Engineer: The target is the molybdopterin synthase sulfur carrier subunit from a BD1-7 clade bacterium: MIRVLFFAKLREDLGVESLDIGFDSDIQSIHDIIARIRDQRGNDFADNITADGIVTALNHQIVKGNLPVNDGDEVAFFPPVSGG

The starting nanobody, numbered sequentially along its chain, is: QVQLQESGGGLVQAGGSLKLSCTASGLVSSLETMGWFRQIARKKREFVASILLEYGITNYLDSVKGRFIISRDDAKNTLYLQMNSLKPEDTAVYYCAAVGVMSFSEDSEDFDYWGQGTQVTVSS

A model of the two together, with the target as the first chain:
Amino acid sequence: MIRVLFFAKLREDLGVESLDIGFDSDIQSIHDIIARIRDQRGNDFADNITADGIVTALNHQIVKGNLPVNDGDEVAFFPPVSGG
Amino acid sequence: QVQLQESGGGLVQAGGSLKLSCTASGLVSSLETMGWFRQIARKKREFVASILLEYGITNYLDSVKGRFIISRDDAKNTLYLQMNSLKPEDTAVYYCAAVGVMSFSEDSEDFDYWGQGTQVTVSS
Repeated sequence: MIRVLFFAKLREDLGVESLDIGFDSDIQSIHDIIARIRDQRGNDFADNITADGIVTALNHQIVKGNLPVNDGDEVAFFPPVSGG
Repeated sequence: QVQLQESGGGLVQAGGSLKLSCTASGLVSSLETMGWFRQIARKKREFVASILLEYGITNYLDSVKGRFIISRDDAKNTLYLQMNSLKPEDTAVYYCAAVGVMSFSEDSEDFDYWGQGTQVTVSS
């Protein structure tokens, strides 16, 4: 299982705090996780987590690009920082 | 309202290690992001690392990733920077910084509170 977390305003807008994604041979990278979420939750959900300014963390560290993932990994999505 | 005090700087040979500390005092419950910046000579302060205090999410300058580890001790209101495999180009004055909002910024202008700085010198 890969655990996917949504924080701050993103969590509020999606109405979901977390998802568990089964780790199998079709899941090798962050983009694969997003593709699985699009299949399970629809395009609007996936578009919110891929919008400009969304910040991604892998195992508590901010990352950029399509990084590899392993079973037991945690992926988090944060909205852009806004004032107030 | 918030005071930051760095310590742990010094002289070390290339390949060595140092651990910097930053103790926060005052209205520390208002802080959401803390980090480390460094300044070489009279250049602009360069982002080194940051941590989101509530979530423990870290961000690093690419050239220090894997060598430097940011961490904190909530009980002591202390931020740390473990610096390993030090290189001469890591020589700088290191500053602790903080801000009262969740921030992913690497820009020194987005941080409100600053320490006095601690000198780290890495000899070749």

Analyst: Every structure and binding outcome here is predicted from a scored model of the interface, not measured.

Engineer: The first step makes Tyr55→Asn + Asn59→Tyr + Glu106→Asp in the binder. In CDR2, Tyr55 rests on target Phe7 and Phe78, and Asn59 on target Ile62. In CDR3, Glu106 grazes target Lys64. What happens?

Analyst: The variant is predicted to bind far worse, so the starting design stays. No reliable bound arrangement emerges. A small polar asparagine may be a poor partner for two phenylalanines, but the substitutions cannot be judged separately.

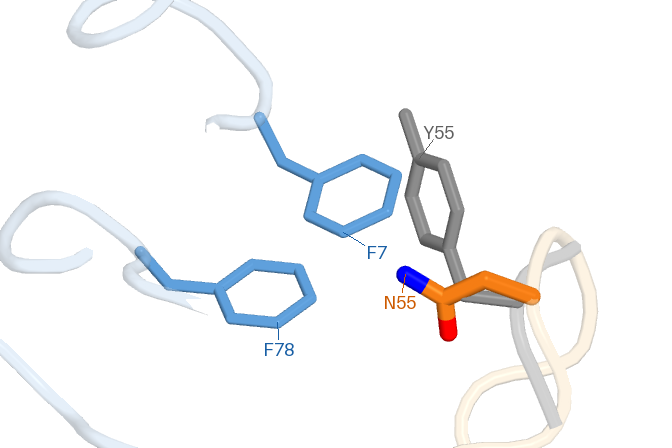
Tyr55→Asn is laid onto the earlier pose, with the old side chain gray, the new one orange, and target Phe7 and Phe78 blue. Dashes in these pictures mark polar contacts in a single prediction; the text follows the consensus of the predictions, so the two can differ.

Engineer: What about Gly56→Asn + Thr58→Ser + Phe104→Val? In CDR2, Gly56 brushes target His60, while Thr58 pairs its backbone with target His60 and Ile62 and also hydrogen-bonds to the His60 backbone through its side chain. In CDR3, Phe104 covers target Val55, Ile62, Phe78 and Val81.

Analyst: The modelled interaction gets stronger, and all three carry forward. Asn56 gains a backbone hydrogen bond to target His60, and Ser58 preserves the threonine's bonds. Val104 gives up target Phe78 but pairs its backbone with target Ser82, while binder Leu52 now meets Phe78. The smaller valine may let both loops settle closer, though its contribution is not isolated.

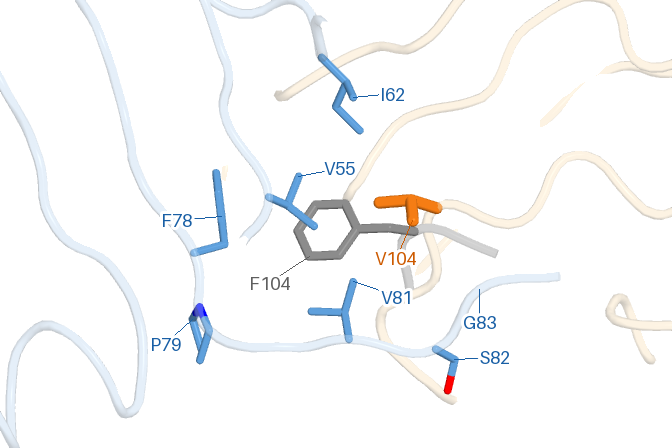
Phe104→Val is shown among target Val55, Ile62, Phe78, Val81 and Ser82.

Engineer: Next is Gly100→Thr alone, at a CDR3 position with no lasting target contact. Does it matter?

Analyst: Predicted binding is about unchanged, and the best design so far keeps glycine. Threonine finds no steady partner either, which suggests room for a small side chain away from the interface.

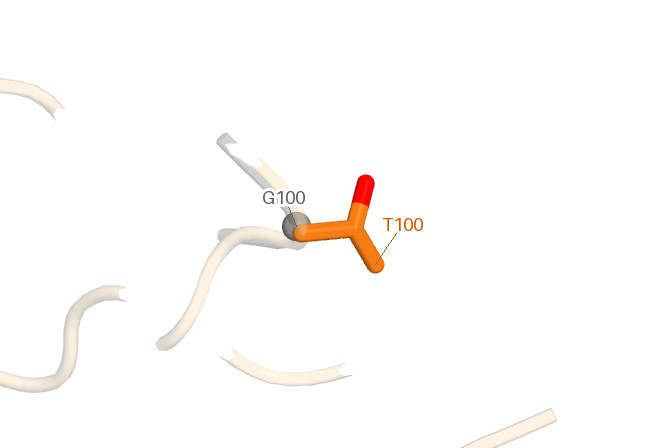
Gly100→Thr is shown with no target residue near enough to draw.

Engineer: Now Ser58→Lys + Val101→Asp + Ser103→Leu. Ser58 bonds to the backbone of target His60 and Ile62. In CDR3, Val101 skims target Ser82, while Ser103 sits against that residue and hydrogen-bonds to its backbone.

Analyst: This combination is inferior by the score and is dropped. Lys58 keeps the backbone pairing but lacks serine's extra bond to target His60, and binder Asn56 loses its bond there too. Asp101 has no steady contact, and Leu103 only brushes target Val81 and Ser82. The likely cost is removing small hydroxyl groups that reach the target's backbone.

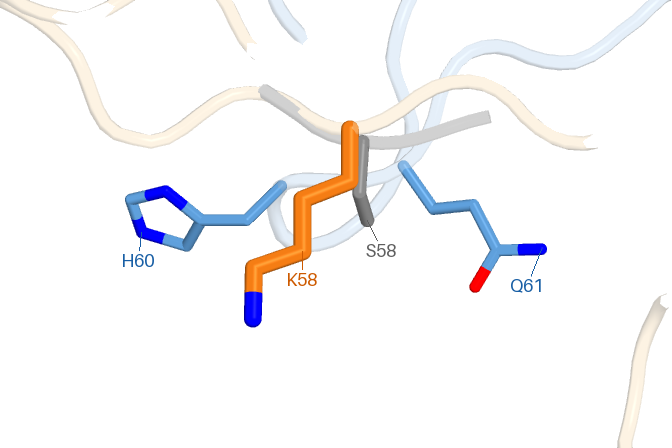
Ser58→Lys appears beside target His60 and Gln61.

Engineer: How does Asn59→Gln + Ser103→Asn + Val104→Leu fare? Asn59 leans on target Ile62, Ser103 bonds to target Ser82, and Val104 touches target Val55, Ile62 and Val81 while pairing with the Ser82 backbone.

Analyst: The modelled interaction gets weaker, so none is kept. Gln59 and Leu104 retain their predecessors' contacts, but Asn103 loses the hydrogen bond and merely grazes target Val81 through Gly83. Binder Met102 also leaves target Phe78. That points tentatively to position 103, where being polar may not suffice without serine's short reach.

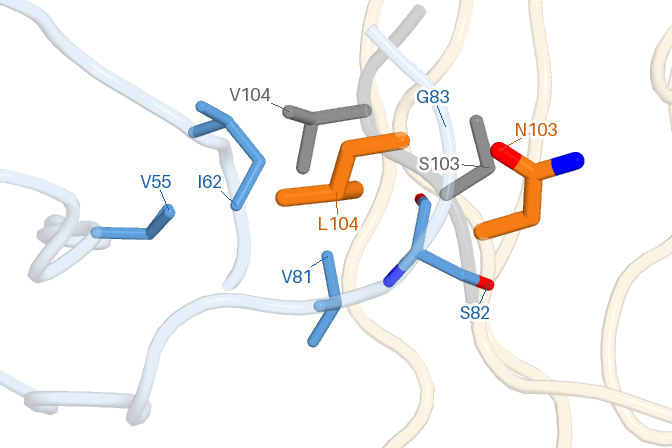
Val104→Leu and Ser103→Asn are shown with target Val55, Ile62, Val81, Ser82 and Gly83.

Engineer: Consider Leu52→Phe + Asn56→Ile + Ser103→Asn. In CDR2, Leu52 contacts target Phe78 and Asn56 bonds to target His60. Ser103 has its bond to target Ser82.

Analyst: The change is computed to be highly unfavorable and is discarded. The nanobody cannot be placed with confidence, so its new contacts are unknown. Asn103 also appears in the previous, milder setback, so the two bulkier CDR2 residues may add to the damage.

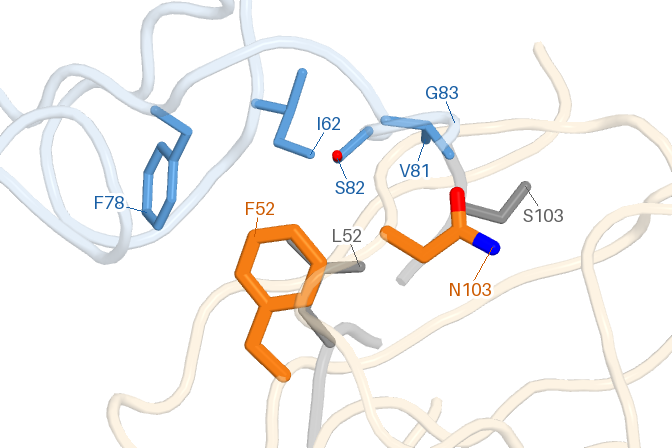
Ser103→Asn and Leu52→Phe appear with target Ile62, Phe78, Val81 and Ser82.

Engineer: And Ser105→Pro by itself? This CDR3 serine lies against target Gly83.

Analyst: It is predicted to bind worse, and serine stays. Pro105 makes no steady contact, and binder Met102 comes off target Phe78. Proline restricts the backbone, so it plausibly reshapes the loop and disturbs packing a few residues away.

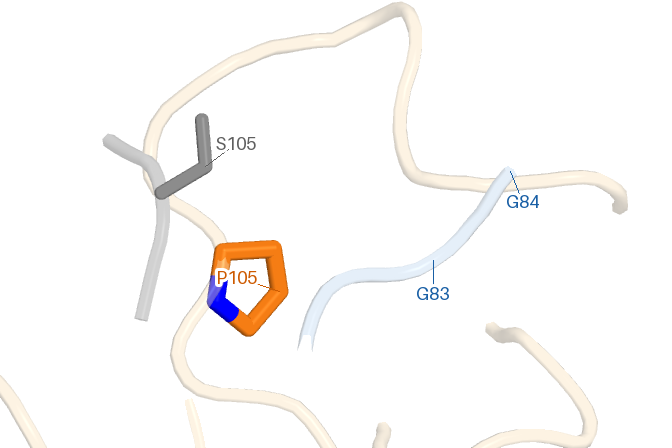
Ser105→Pro is shown near target Gly83 and Gly84.

Engineer: The next step is Leu52→Thr + Ile57→Val + Ser103→Arg. Leu52 meets target Phe78, and Ser103 bonds to target Ser82. Ile57, in CDR2, nestles among target Ala57, His60, Ile62 and Phe78.

Analyst: By the score, this is inferior to the best design so far, which stands. Val57 keeps the same partners, but Thr52 loses contact and Arg103 trades the Ser82 bond for contact with target Val81. Binder Glu54 gains target Phe7 and a salt bridge to target Arg11, while binder Tyr55 shifts from target Phe78 to Leu5. Binder Asn56 and Val104 release target His60 and Val81, respectively. The new contacts apparently cannot offset the lost hydrogen bonds and thinner cover over Phe78.

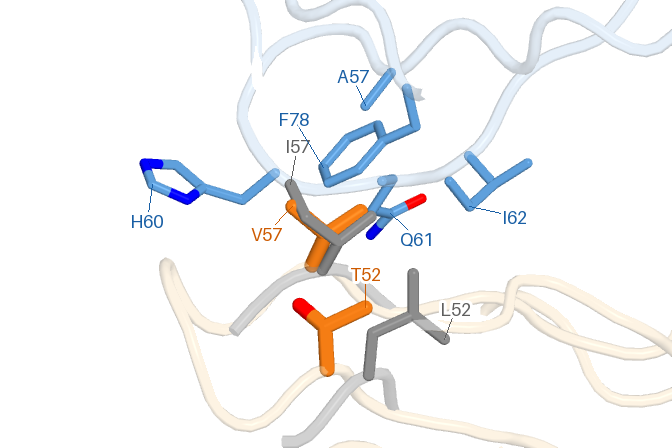
Ile57→Val and Leu52→Thr are shown with target Ala57, His60, Ile62 and Phe78.

Engineer: What follows from Tyr55→Lys + Ile57→Asp + Ser58→Arg? Tyr55 and Ile57 share the surface around target Phe78, and Ser58 pairs with target His60 and Ile62.

Analyst: The modelled interaction gets much weaker, and the set is rejected. There is no dependable pose to inspect. All three substitutions introduce charge, and stripping water from charged groups against a largely nonpolar surface is probably costly.

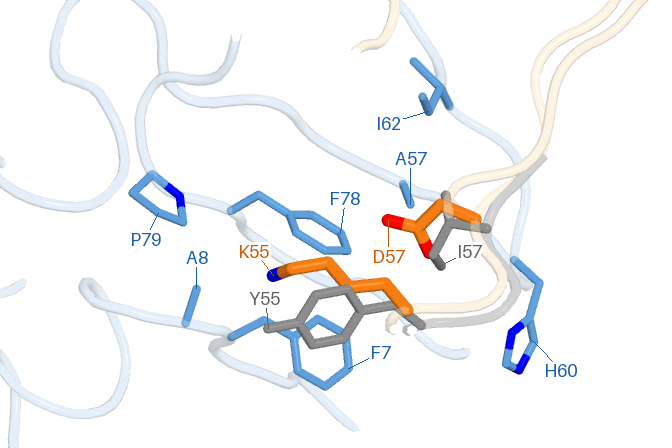
Ile57→Asp and Tyr55→Lys are laid onto the earlier pose beside target Phe7, Ala57, His60, Ile62 and Phe78.

Engineer: Then comes Asn59→Tyr + Val104→Ile + Asp110→Gln. Asn59 touches target Ile62, Val104 meets target Val55, Ile62, Val81 and Ser82, and Asp110 in CDR3 skims target Gly83 and Gly84.

Analyst: The score is essentially level, so nothing carries forward. Tyr59 stays on Ile62 and adds a hydrogen bond to target Lys64. Ile104 keeps Ile62 and Val81 but loses Val55 and the Ser82 bond, and Gln110 has no steady partner. Gains and losses may cancel.

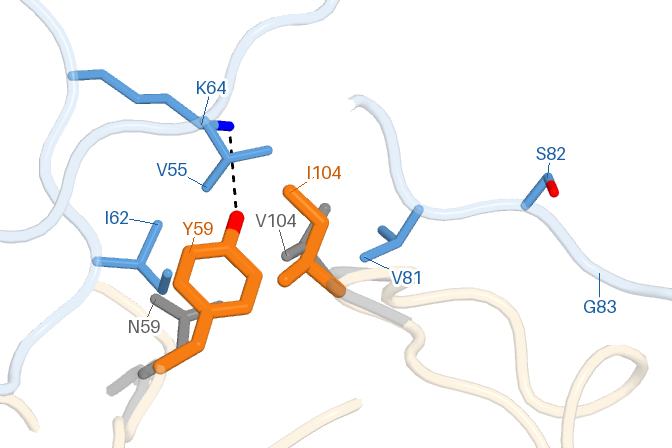
Val104→Ile and Asn59→Tyr appear with target Val55, Ile62, Lys64, Val81 and Ser82.

Engineer: How about Leu52→Phe + Asn59→His + Ser103→Ala? The old residues contact target Phe78, Ile62 and Ser82, respectively.

Analyst: That is computed to be unfavorable and is set aside. Phe52 reaches both Ile62 and Phe78, and His59 keeps Ile62, but Ala103 touches target Val81 instead of bonding to Ser82. Binder Glu54 again pairs with target Arg11, and binder Tyr55 leaves Phe78 while gaining a backbone bond to target His60. Binder Asn56 loses His60, and binder Val104 loses Val81. A similar shift accompanies Arg103, so the missing serine hydroxyl is a plausible shared cause.

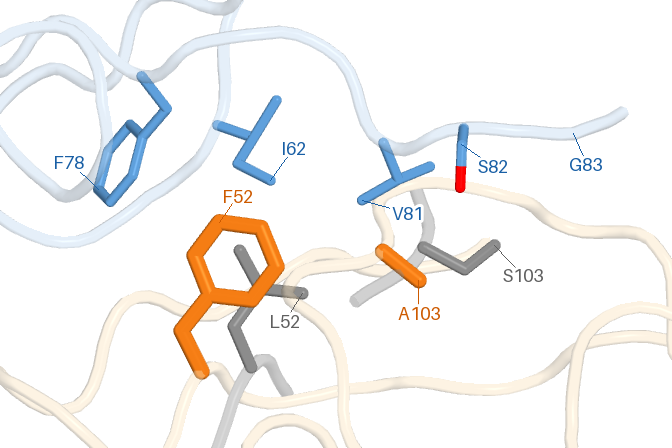
Leu52→Phe and Ser103→Ala are shown with target Ile62, Phe78, Val81 and Ser82.

Engineer: Next is Glu54→Lys + Tyr55→Leu + Gly100→Thr. In the best design so far, neither Glu54 in CDR2 nor Gly100 has a steady contact, while Tyr55 lies on target Phe7 and Phe78.

Analyst: This variant is predicted to bind better, and all three are kept. Leu55 holds Phe7, which binder Ile57 now also reaches, although binder Val104 loses target Val81. Lys54 and Thr100 have no steady partners. Since Gly100→Thr alone is neutral, the CDR2 pair is the likelier source. Leucine may fit the aromatic patch more compactly, but the charge reversal could also contribute.

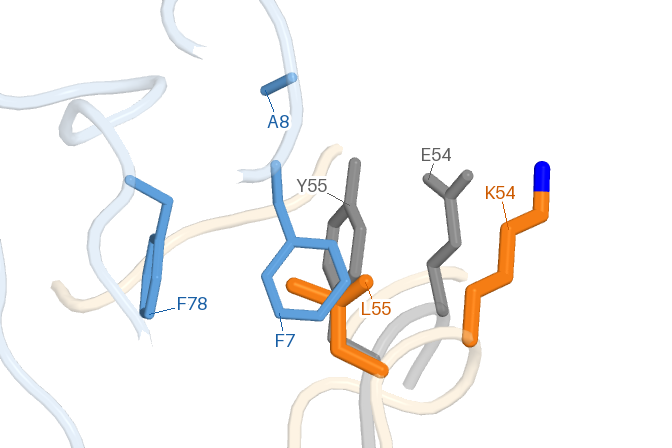
Tyr55→Leu and Glu54→Lys appear beside target Phe7, Ala8 and Phe78.

Engineer: From there, what does Leu55→Val + Ile57→Phe + Met102→Val do? Leu55 touches target Phe7, Ile57 sits among target Phe7, Ala57, His60, Ile62 and Phe78, and Met102 in CDR3 rests on target Val81.

Analyst: It is far inferior by the score and goes no further. No trustworthy pose results. All three positions remain hydrophobic, so shape is the probable problem: a ring may crowd the space at 57, while the shorter valines may not reach their partners.

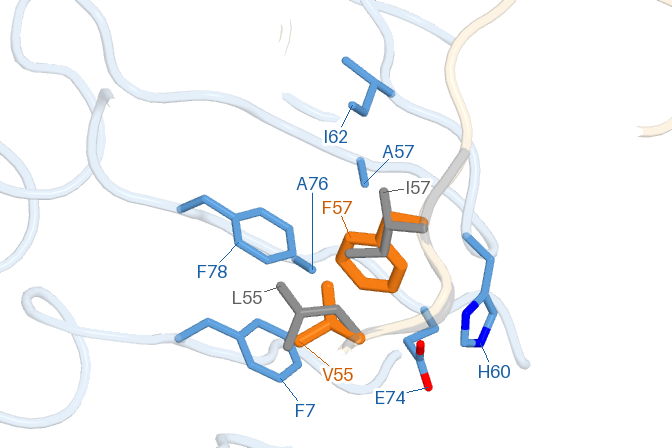
Ile57→Phe and Leu55→Val are shown with target Phe7, Ala57, His60, Ile62 and Phe78.

Engineer: And Ser58→Asn + Asn59→Ser + Ser105→Gly? Ser58 bonds to target His60 and Ile62, Asn59 leans on Ile62, and Ser105 now has no steady contact.

Analyst: Predicted binding is much worse, so the best design so far is unchanged. Asn58 keeps the backbone pairing but loses the extra His60 bond, Ser59 still meets Ile62, and Gly105 remains unengaged. The lost bond and a floppier CDR3 may contribute, but the contacts do not explain so large a drop.

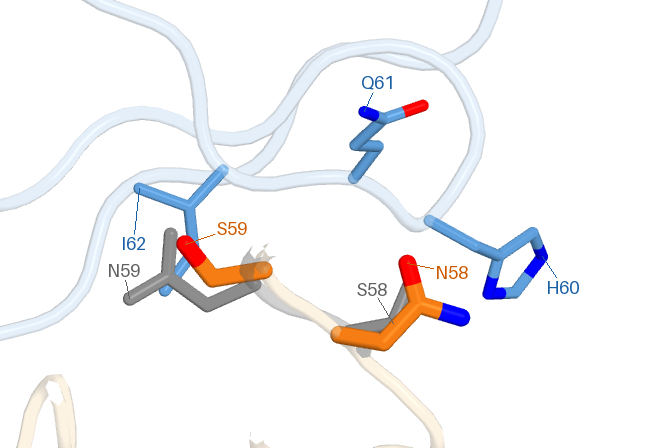
Ser58→Asn and Asn59→Ser appear alongside target His60, Gln61 and Ile62.

Engineer: What about Phe111→Trp alone? This CDR3 phenylalanine has no lasting contact with the target.

Analyst: It is superior by the score and is retained. Trp111 has no steady target contact either, and binder Ile57 loses target Phe7, so the contacts leave the gain unexplained. The larger ring might brace CDR3 from within the nanobody.

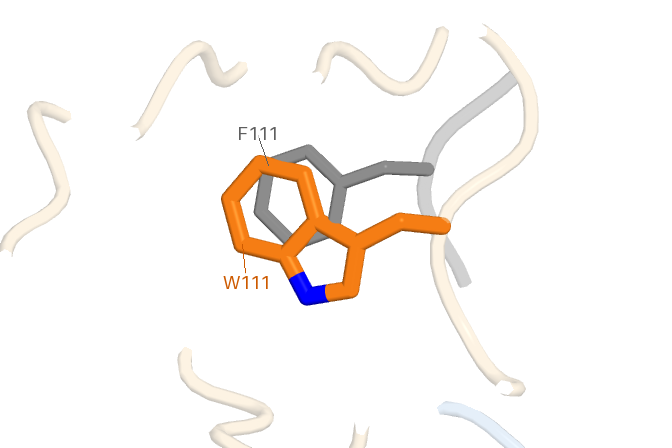
Phe111→Trp is shown with no target residue close enough to include.

Engineer: Now Ile57→Pro, where the isoleucine contacts target Ala57, His60, Ile62 and Phe78. What is the outcome?

Analyst: The modelled interaction gets far weaker, and isoleucine stays. The variant has no convincing placement on the target. Proline probably both removes hydrophobic packing and distorts the backbone beside binder Ser58, which pairs with the target.

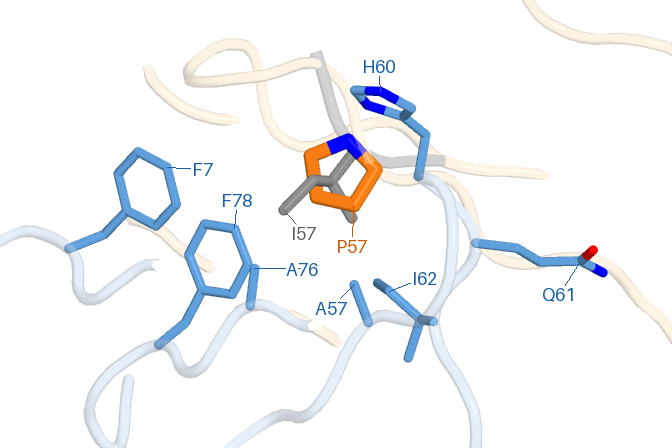
Ile57→Pro is shown among target Phe7, Ala57, His60, Ile62 and Phe78.

Engineer: Which design is best overall?

Analyst: It carries Glu54→Lys + Tyr55→Leu + Gly56→Asn + Thr58→Ser + Gly100→Thr + Phe104→Val + Phe111→Trp. Its interface is confidently modelled, and it is predicted to bind far better than the start. Its sequence is: QVQLQESGGGLVQAGGSLKLSCTASGLVSSLETMGWFRQIARKKREFVASILLKLNISNYLDSVKGRFIISRDDAKNTLYLQMNSLKPEDTAVYYCAAVTVMSVSEDSEDWDYWGQGTQVTVSS

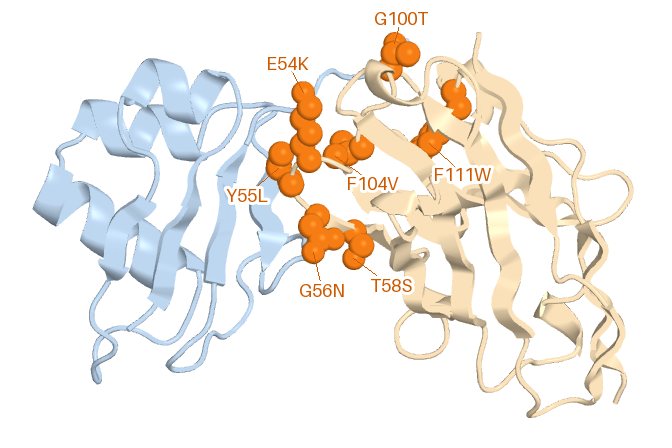
The final complex shows the target in pale blue and the binder in pale orange, with side chains that differ from the start as orange spheres.

Engineer: What does this target want from a binder?

Analyst: The predictions favor medium-sized nonpolar side chains over its hydrophobic face. Binder Ile57 sits among target Ala57, His60, Ile62 and Phe78, with binder Leu52 on Phe78 and binder Leu55 on target Phe7 and Phe78. In CDR3, Val101 meets target Val81, Met102 covers target Phe78 and Pro80, and Val104 meets target Val55, Ile62 and Pro80.

They also favor hydrogen bonds along the target's loops: a small hydroxyl residue at binder 58 against target His60 and Ile62, binder Asn56 bonded to His60, and the binder Met102 backbone paired with target Val81. Binder Trp111 is preferred without direct contact. Binder Ser103 looks worth keeping, although it is never changed alone.

The predictions disfavor proline at binder 57 or 105. Less certainly, because the evidence comes from combined substitutions, they disfavor charge at 55 or 57, an aromatic ring at 52 or 57, and longer side chains at 58.